# A minibinder at the surface of a LytTR family regulator

The target is a LytTR family transcriptional regulator, with the sequence: MDWDGNFSLMVDSEGQAGFRTIHADDILFFCVQQNQIIAHTLEEELFTGWYSLDRLWQALKLSDPRFYRTDRVYIVNLSKIKKLDREWGKIYFTEDPGPTSKHCYVARLKLSEVQSRITSLAAEGLS

The starting binder was: MSEVEKKFEELFEKGENLEKLSEEERMEYVLDKVMGSPEIRELIEKNPEEVVKKIKEYVGKVSEKALKKYLEQFDSEASKKILEEIEKLEKEQ

Here is the predicted structure of the unmutated complex.
Amino acid sequence: MDWDGNFSLMVDSEGQAGFRTIHADDILFFCVQQNQIIAHTLEEELFTGWYSLDRLWQALKLSDPRFYRTDRVYIVNLSKIKKLDREWGKIYFTEDPGPTSKHCYVARLKLSEVQSRITSLAAEGLS
Amino acid sequence: MSEVEKKFEELFEKGENLEKLSEEERMEYVLDKVMGSPEIRELIEKNPEEVVKKIKEYVGKVSEKALKKYLEQFDSEASKKILEEIEKLEKEQ
Repeated sequence: MDWDGNFSLMVDSEGQAGFRTIHADDILFFCVQQNQIIAHTLEEELFTGWYSLDRLWQALKLSDPRFYRTDRVYIVNLSKIKKLDREWGKIYFTEDPGPTSKHCYVARLKLSEVQSRITSLAAEGLS
Repeated sequence: MSEVEKKFEELFEKGENLEKLSEEERMEYVLDKVMGSPEIRELIEKNPEEVVKKIKEYVGKVSEKALKKYLEQFDSEASKKILEEIEKLEKEQ
């Protein structure tokens, strides 16, 4: 059976406020923060309780082709990218980002592959 | 307290025992957390000198060769800016 796309994520880093279920469609990217991998949605930061971005990446790349490890410290849902600043390798998730807009990064050597994958996802209607 | 100092203190909360880590483990831990923070990456764009000084404070004792080698693995504009700033500070000494 295919993975259903749901994550059970902690509301705070210590687990004191319980879990929330978040679907992959709402996840923009994962990064490492506060000794844990953090999942970012458009409005929230939720805690996975995982320590290894490598292990998360190995699982995700087999489960959901929209995710890609763009940087040593980021895994990005490429279908959520709205703007890519190639000068800084900076990824935005809104069309007209401002100073407080969520963003993350892509390594220089991966820029071409990321662009290719974004184009591929759009052609498949997965964007 | 500066914006950079505030963000580093938020990133490395009290209770983290960096002193138990080897020099290399501490360096890798610090750099991974710093580069994994979008806010700090943005501060590197604005004020790389202060960010580099804070990185050195949190990393502690490690050779500059090891630091530079690890930073090269990120292959990003942010890590490039950090490397340039490190080299600039070396020349000033």

All structures and effects on binding described here were predicted by computation, and none was measured in a laboratory.

## The surface around target Trp88 and Arg108

The first step, Pro38→Gln/Glu45→Gln/Glu77→Phe, gave a predicted loss. In the parent sequence, Pro38 had rested against target Phe29, Tyr74 and His103, while Glu45 and Glu77 formed salt bridges with target Lys90 and Arg108. Both acids became neutral, but the variant could not be placed reliably, leaving the cause open.

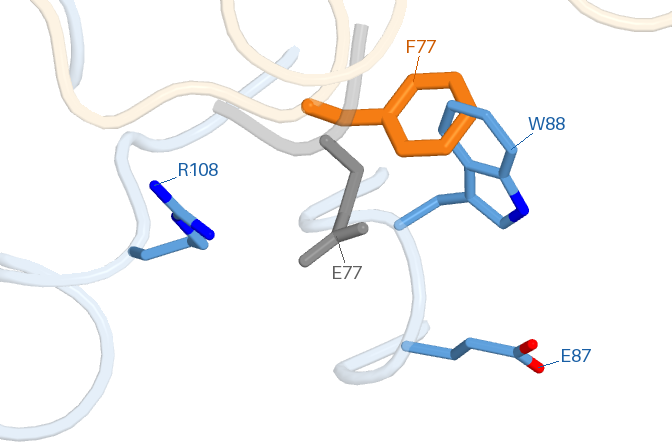
Glu77→Phe overlaid on the parent pose, with the old side chain gray, the new one orange and target Glu87, Trp88 and Arg108 blue. Dashes in these pictures mark polar contacts in a single prediction; some don't hold up in repeat predictions, and the text doesn't count them.

With Glu16→Lys/Phe74→Met/Glu77→Ala, the modelled interface deteriorated. Binder Glu16 had hydrogen-bonded to target Asn35, and Phe74 had lain against target Arg72 and Val73. Alanine at 77 offered neither charge nor much surface for target Arg108 and Trp88. No dependable binding mode emerged.

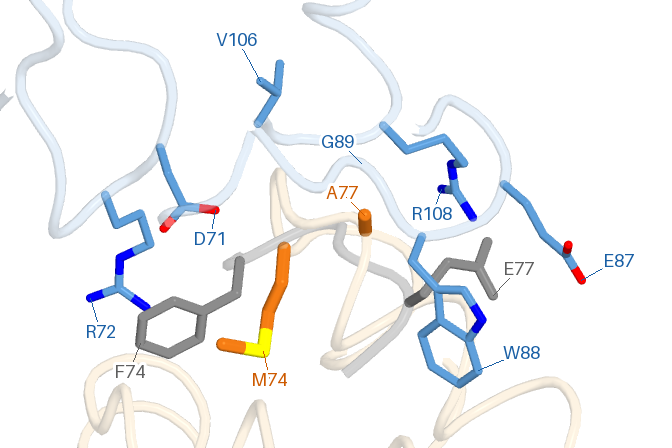
Glu77→Ala and Phe74→Met with target Arg72, Trp88 and Arg108.

Ile44→Phe/Gln73→Phe/Glu77→Asp was expected to reduce affinity. The new rings replaced binder residues that made little or no target contact, and aspartate kept the charge facing target Arg108 on a shorter arm. With the pose uncertain, the effects of bulk and reach could not be separated.

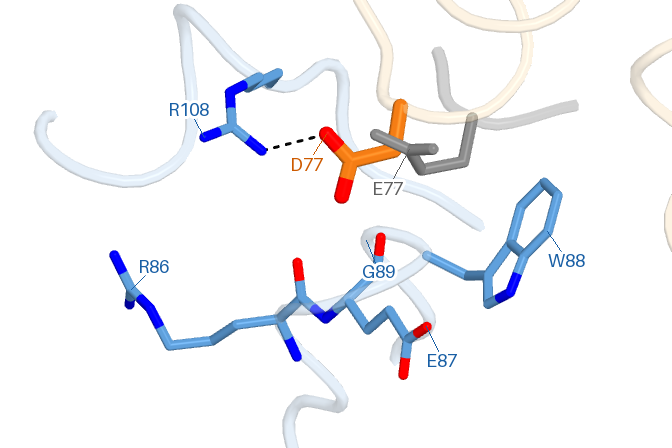
Glu77→Asp with target Glu87, Trp88 and Arg108.

## Target strands and loops facing binder helix 3 and loop residues 74–75

Tyr29→Phe/Glu42→Lys/Asp75→Asn was expected to be a weaker binder. It removed the hydroxyl from a residue that had hydrogen-bonded to target Asn35, reversed the charge facing target Lys90 and neutralized a partner of target Arg108. Charge complementarity probably suffered, although the variant's placement was unresolved.

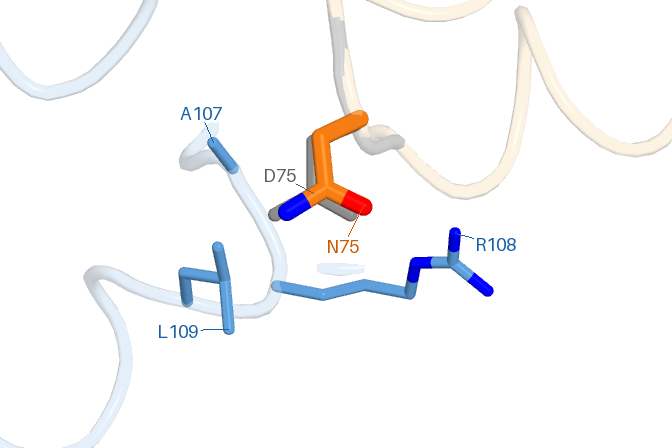
Asp75→Asn overlaid on the parent pose, with target Ala107, Arg108 and Leu109.

A predicted loss also followed Pro38→Arg/Arg41→Leu/Phe74→His. Binder Arg41, in helix 3, had paired with target Asp71 and leaned on target Tyr105. Leucine cannot form that salt bridge, and histidine is more polar than the ring it replaced beside target Val73. No trustworthy pose was available to test either explanation.

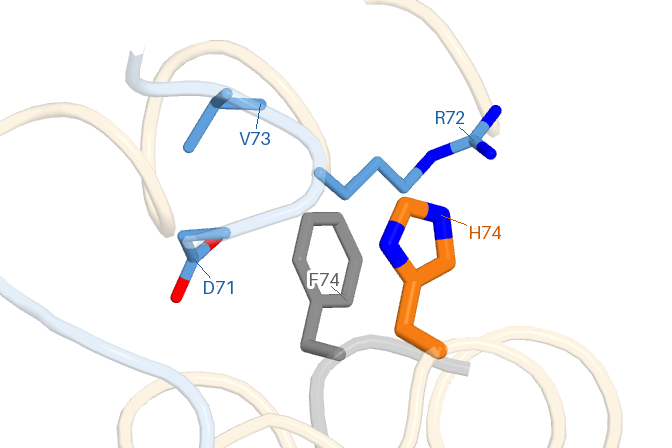
Phe74→His overlaid on the parent pose, with target Asp71, Arg72 and Val73.

The modelled interface deteriorated with Pro38→Arg/Phe74→Asn/Glu77→Leu. Binder positions 38 and 74 traded nonpolar rings for polar side chains, and position 77 lost its charge opposite target Arg108. The first two mutations may have cost packing, but the new contacts could not be established.

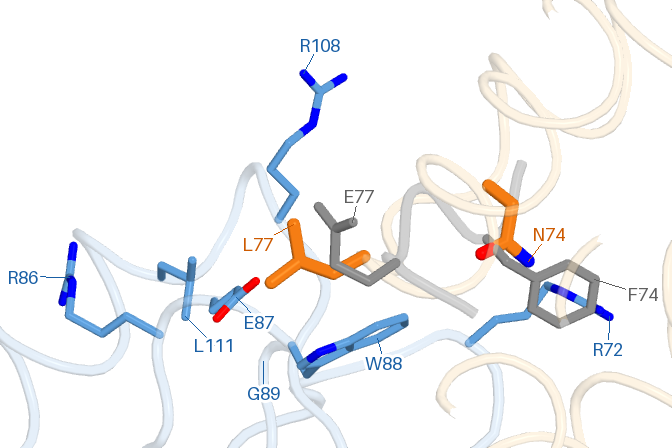
Glu77→Leu and Phe74→Asn with target Arg72, Trp88 and Arg108.

Glu16→Asp/Glu42→Leu/Lys80→Asn was expected to lower affinity. Replacing binder Lys80 removed a positive charge near target Arg108, in principle a relief. However, Leu42 could not pair with target Lys90, and Asp16 had less reach toward target Asn35. The position of this variant remained ambiguous.

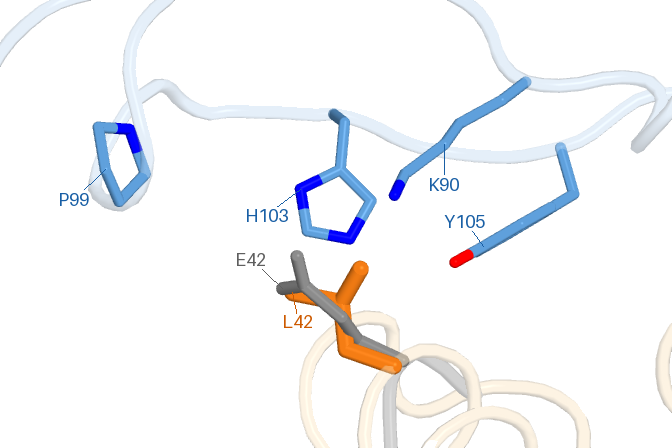
Glu42→Leu overlaid on the parent pose, with target Lys90, His103 and Tyr105.

Lys33→Gln/Arg41→Leu/Asp75→Phe brought a predicted loss, again without a credible pose. Binder Lys33 had touched target Gln34, and the other mutations removed the partners of target Asp71 and Arg108. Asp75 had also hydrogen-bonded to the backbone of target Leu109, a role that a phenyl ring cannot fill.

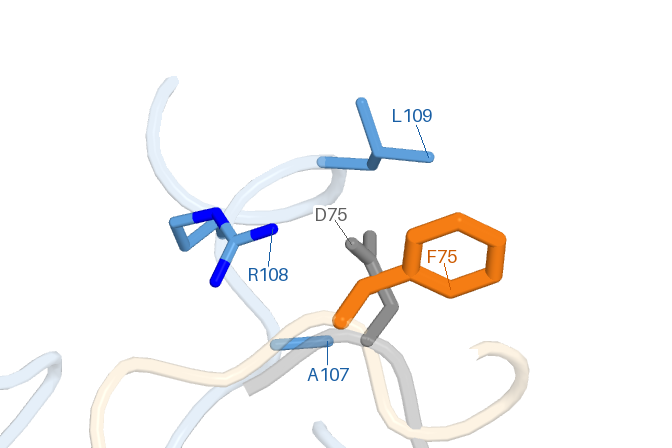
Asp75→Phe with target Ala107, Arg108 and Leu109.

## Binder positions 36 and 77

Gly36→Asn/Gln73→Glu/Glu77→Tyr left predicted binding essentially unchanged. Binder Gly36, in helix 2, had only grazed target Val73 and its surroundings, as Gln73 had target Arg72. An aromatic ring at 77 might have compensated for the missing salt bridge, but the pose was too doubtful to show this.

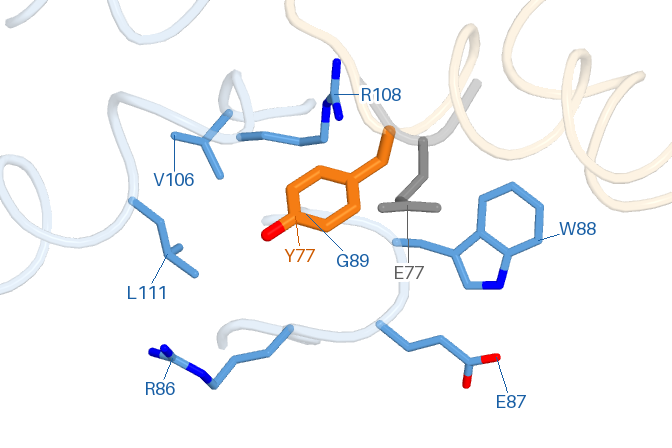
Glu77→Tyr with target Glu87, Trp88 and Arg108.

Gly36→Ser/Arg41→Glu/Asp75→Gly was expected to be a weaker binder. Serine added little bulk at 36, glutamate put a like charge where Arg41 had met target Asp71, and glycine removed the side chain serving target Arg108 and Leu109. These were plausible costs, though no arrangement was predicted with confidence.

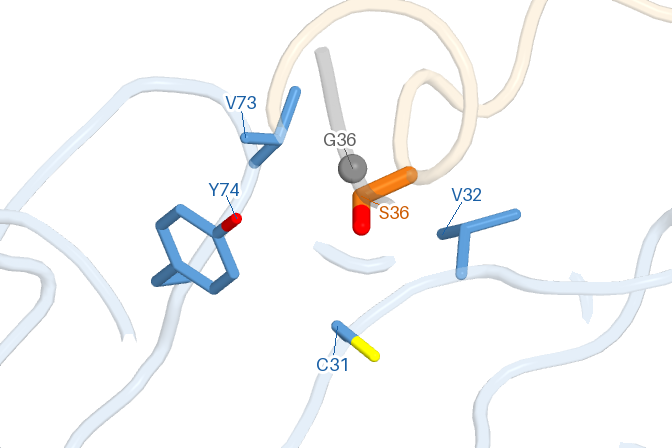
Gly36→Ser with target Cys31, Val32, Val73 and Tyr74.

Gly36→Asp/Pro38→Gln/Glu77→Phe produced a large predicted gain and became the parent sequence. Binder Asp36 now lay against target Arg72 and Val73 and formed a salt bridge with the arginine. Gln38 hydrogen-bonded to target Tyr74 and the His103 backbone. Phe77 gave up the salt bridge but spread across target Glu87, Trp88, Gly89 and Arg108, where an indole and a long arginine side chain offer a ring broad surfaces.

The binder shifted, losing its hydrogen bonds from Tyr29 and Met35 while Lys81 reached target Trp88. Gln38 and Phe77 had also appeared in the first step, so they did not guarantee a gain. Adding Asp36, retaining Glu45, or both, apparently made the difference.

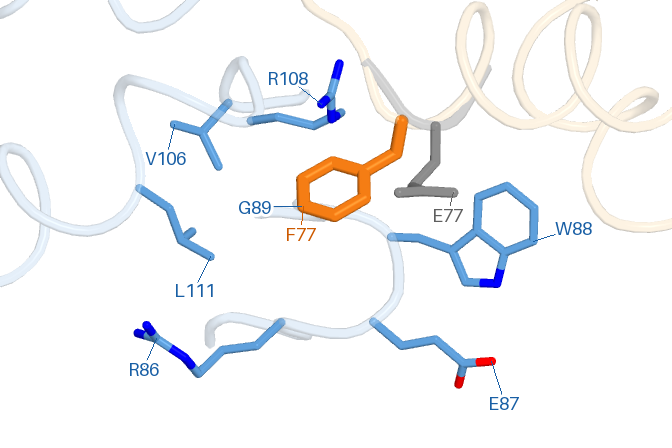
Glu77→Phe with target Glu87, Trp88, Gly89 and Arg108.

## The patch formed by target Trp88, Lys90, His103 and Tyr105

With Met27→Ile/Glu45→Gln/Val59→Leu, the modelled interface deteriorated. Binder Gln45 retained its contacts with target Trp88 and Tyr105 but no longer engaged target Lys90, and Gln38 lost its hydrogen bond to target Tyr74. Binder positions 27 and 59 made no lasting target contact, so any effect of theirs was presumably indirect.

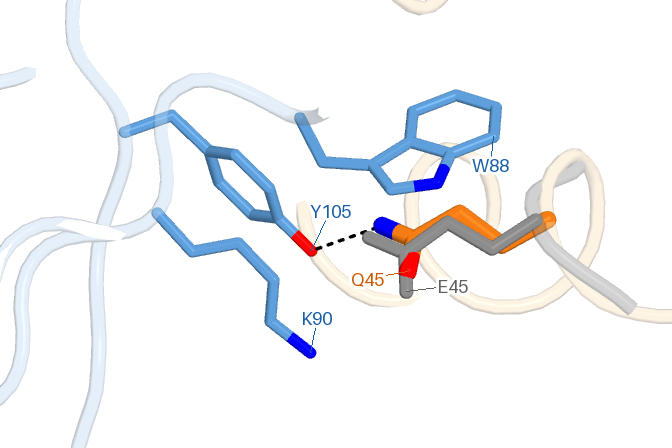
Glu45→Gln with target Trp88, Lys90 and Tyr105.

Glu39→Asp/Glu42→Asp/Phe74→Met was expected to enhance affinity, and all three mutations were carried forward. Binder Asp39 stayed clear of the target. The shorter Asp42 kept its hydrogen bond to target His103 and added one to target Tyr105, which Glu45 relinquished. Met74 gave up the packing of Phe74 against target Arg72 and made a backbone hydrogen bond to target Arg108. Binder Ile44 also met target Trp88, and Lys81 paired with target Glu87. The benefit seemed to lie in this overall resettling.

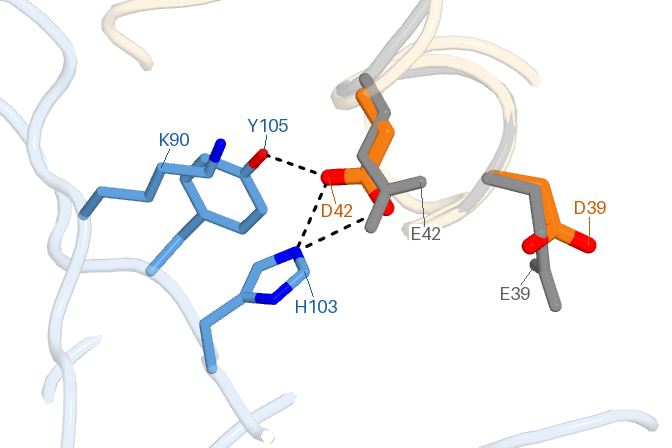
Glu42→Asp and Glu39→Asp with target Lys90, His103 and Tyr105.

A large predicted loss came with Glu45→Asp/Met74→Ser/Lys81→Glu. Binder Asp45 still paired with target Lys90 but, like Ile44, lost contact with target Trp88, suggesting that length mattered at 45. Glu81 replaced the salt bridge to target Glu87 with a like charge, and Gln38 lost its bond to target Tyr74. Ser74 preserved the backbone hydrogen bond, so the contacts revealed no direct cost there.

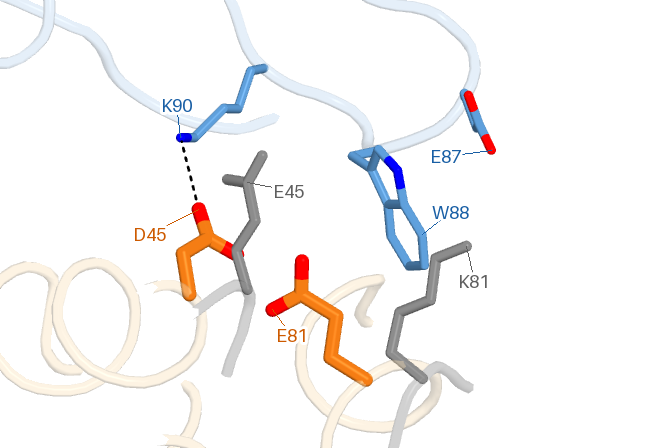
Glu45→Asp and Lys81→Glu with target Glu87, Trp88 and Lys90.

Glu45→Lys/Ser76→Ile/Phe77→Gln was expected to be a much weaker binder. It set a positive charge opposite target Lys90, put a branched side chain where Ser76 had made a backbone hydrogen bond to target Arg108, and removed the ring covering target Trp88. Each could have contributed, but the complex no longer had a well-defined pose.

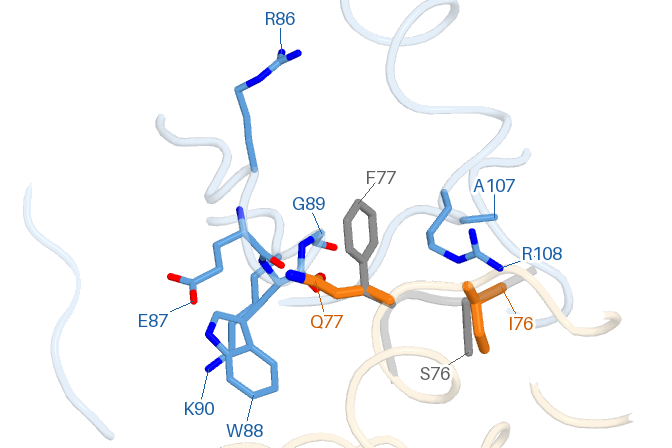
Phe77→Gln and Ser76→Ile overlaid on the parent pose, with target Trp88, Ala107 and Arg108.

The modelled interface improved with Glu45→Gln/Val59→Leu/Leu67→Ile, which gave the next parent sequence. Binder Gln45 stayed against target Trp88 and hydrogen-bonded to target Lys90 and Tyr105, while Asp42 took over the salt bridge to that lysine. Lys81 lost its pairing with target Glu87, and Leu59 and Ile67 had no persistent target contact.

Gln45 and Leu59 had earlier accompanied a loss, in which the bridge to target Lys90 went unreplaced. Asp42 may have made the neutral amide acceptable, although the third mutation and other parent residues also differed.

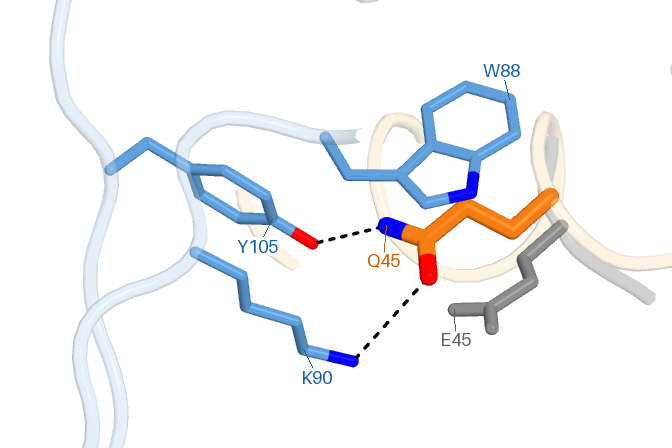
Glu45→Gln with target Trp88, Lys90 and Tyr105.

Asp32→Glu/Asp42→Leu/Ser76→Tyr was expected to reduce affinity. Binder Glu32, despite keeping the charge, lost the salt bridge to target Arg72. Leu42 still touched target His103 but could make none of the polar bonds to it, Lys90 or Tyr105. With Tyr76 present, the backbone hydrogen bonds from binder residues 74–76 to target Arg108 disappeared, perhaps because the bulky ring displaced the loop.

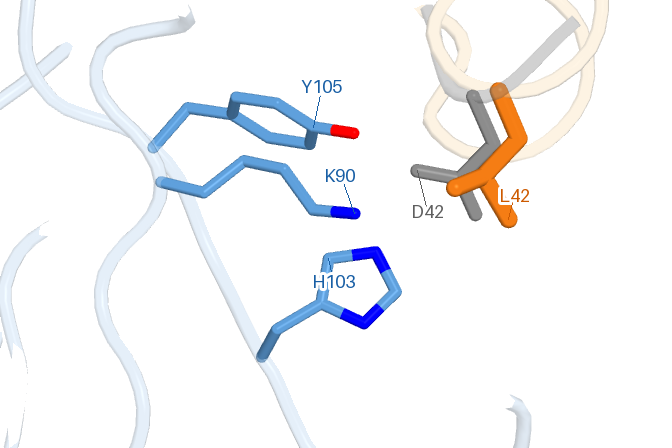
Asp42→Leu with target Lys90, His103 and Tyr105.

## The interface as a whole

The best design was the one completed by Glu45→Gln/Val59→Leu/Leu67→Ile, with a confidently modelled interface and a large predicted gain over the start. Its sequence was: MSEVEKKFEELFEKGENLEKLSEEERMEYVLDKVMDSQDIRDLIQKNPEEVVKKIKEYLGKVSEKAIKKYLEQMDSFASKKILEEIEKLEKEQ

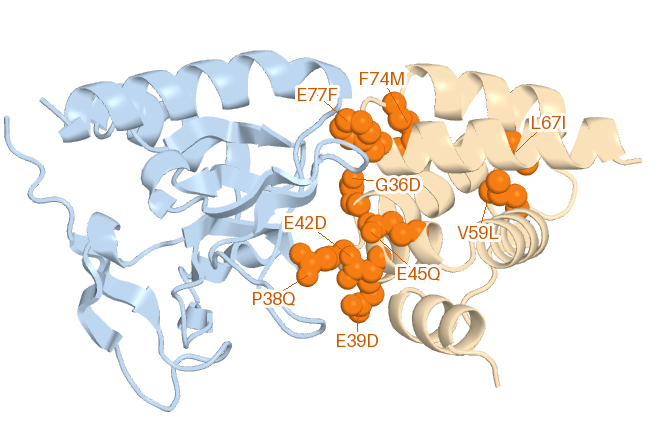
The final complex, with the target pale blue, the binder pale orange and side chains that differ from the start as orange spheres.

The predictions favored short acids at binder positions 32 and 36 for target Arg72, Gln38 for target Tyr74 and His103, and Arg41 for target Asp71. They favored Asp42 for the polar cluster of target Lys90, His103 and Tyr105, together with glutamine at 45, long enough to reach target Trp88. Phe77 covered that tryptophan and target Arg108, assisted by Ile44, Lys80 and Lys81. The binder loop of Met74, Asp75 and a small Ser76 held the target's Arg108–Leu109 segment through hydrogen bonds involving the backbone.

Because mutations always came in groups, these preferences remained inferences. The predictions argued against like charges facing target Asp71, Glu87 or Lys90, leucine at binder position 41 or 42, shortening residue 45, replacing Asp75, enlarging Ser76 and giving up the ring at 77.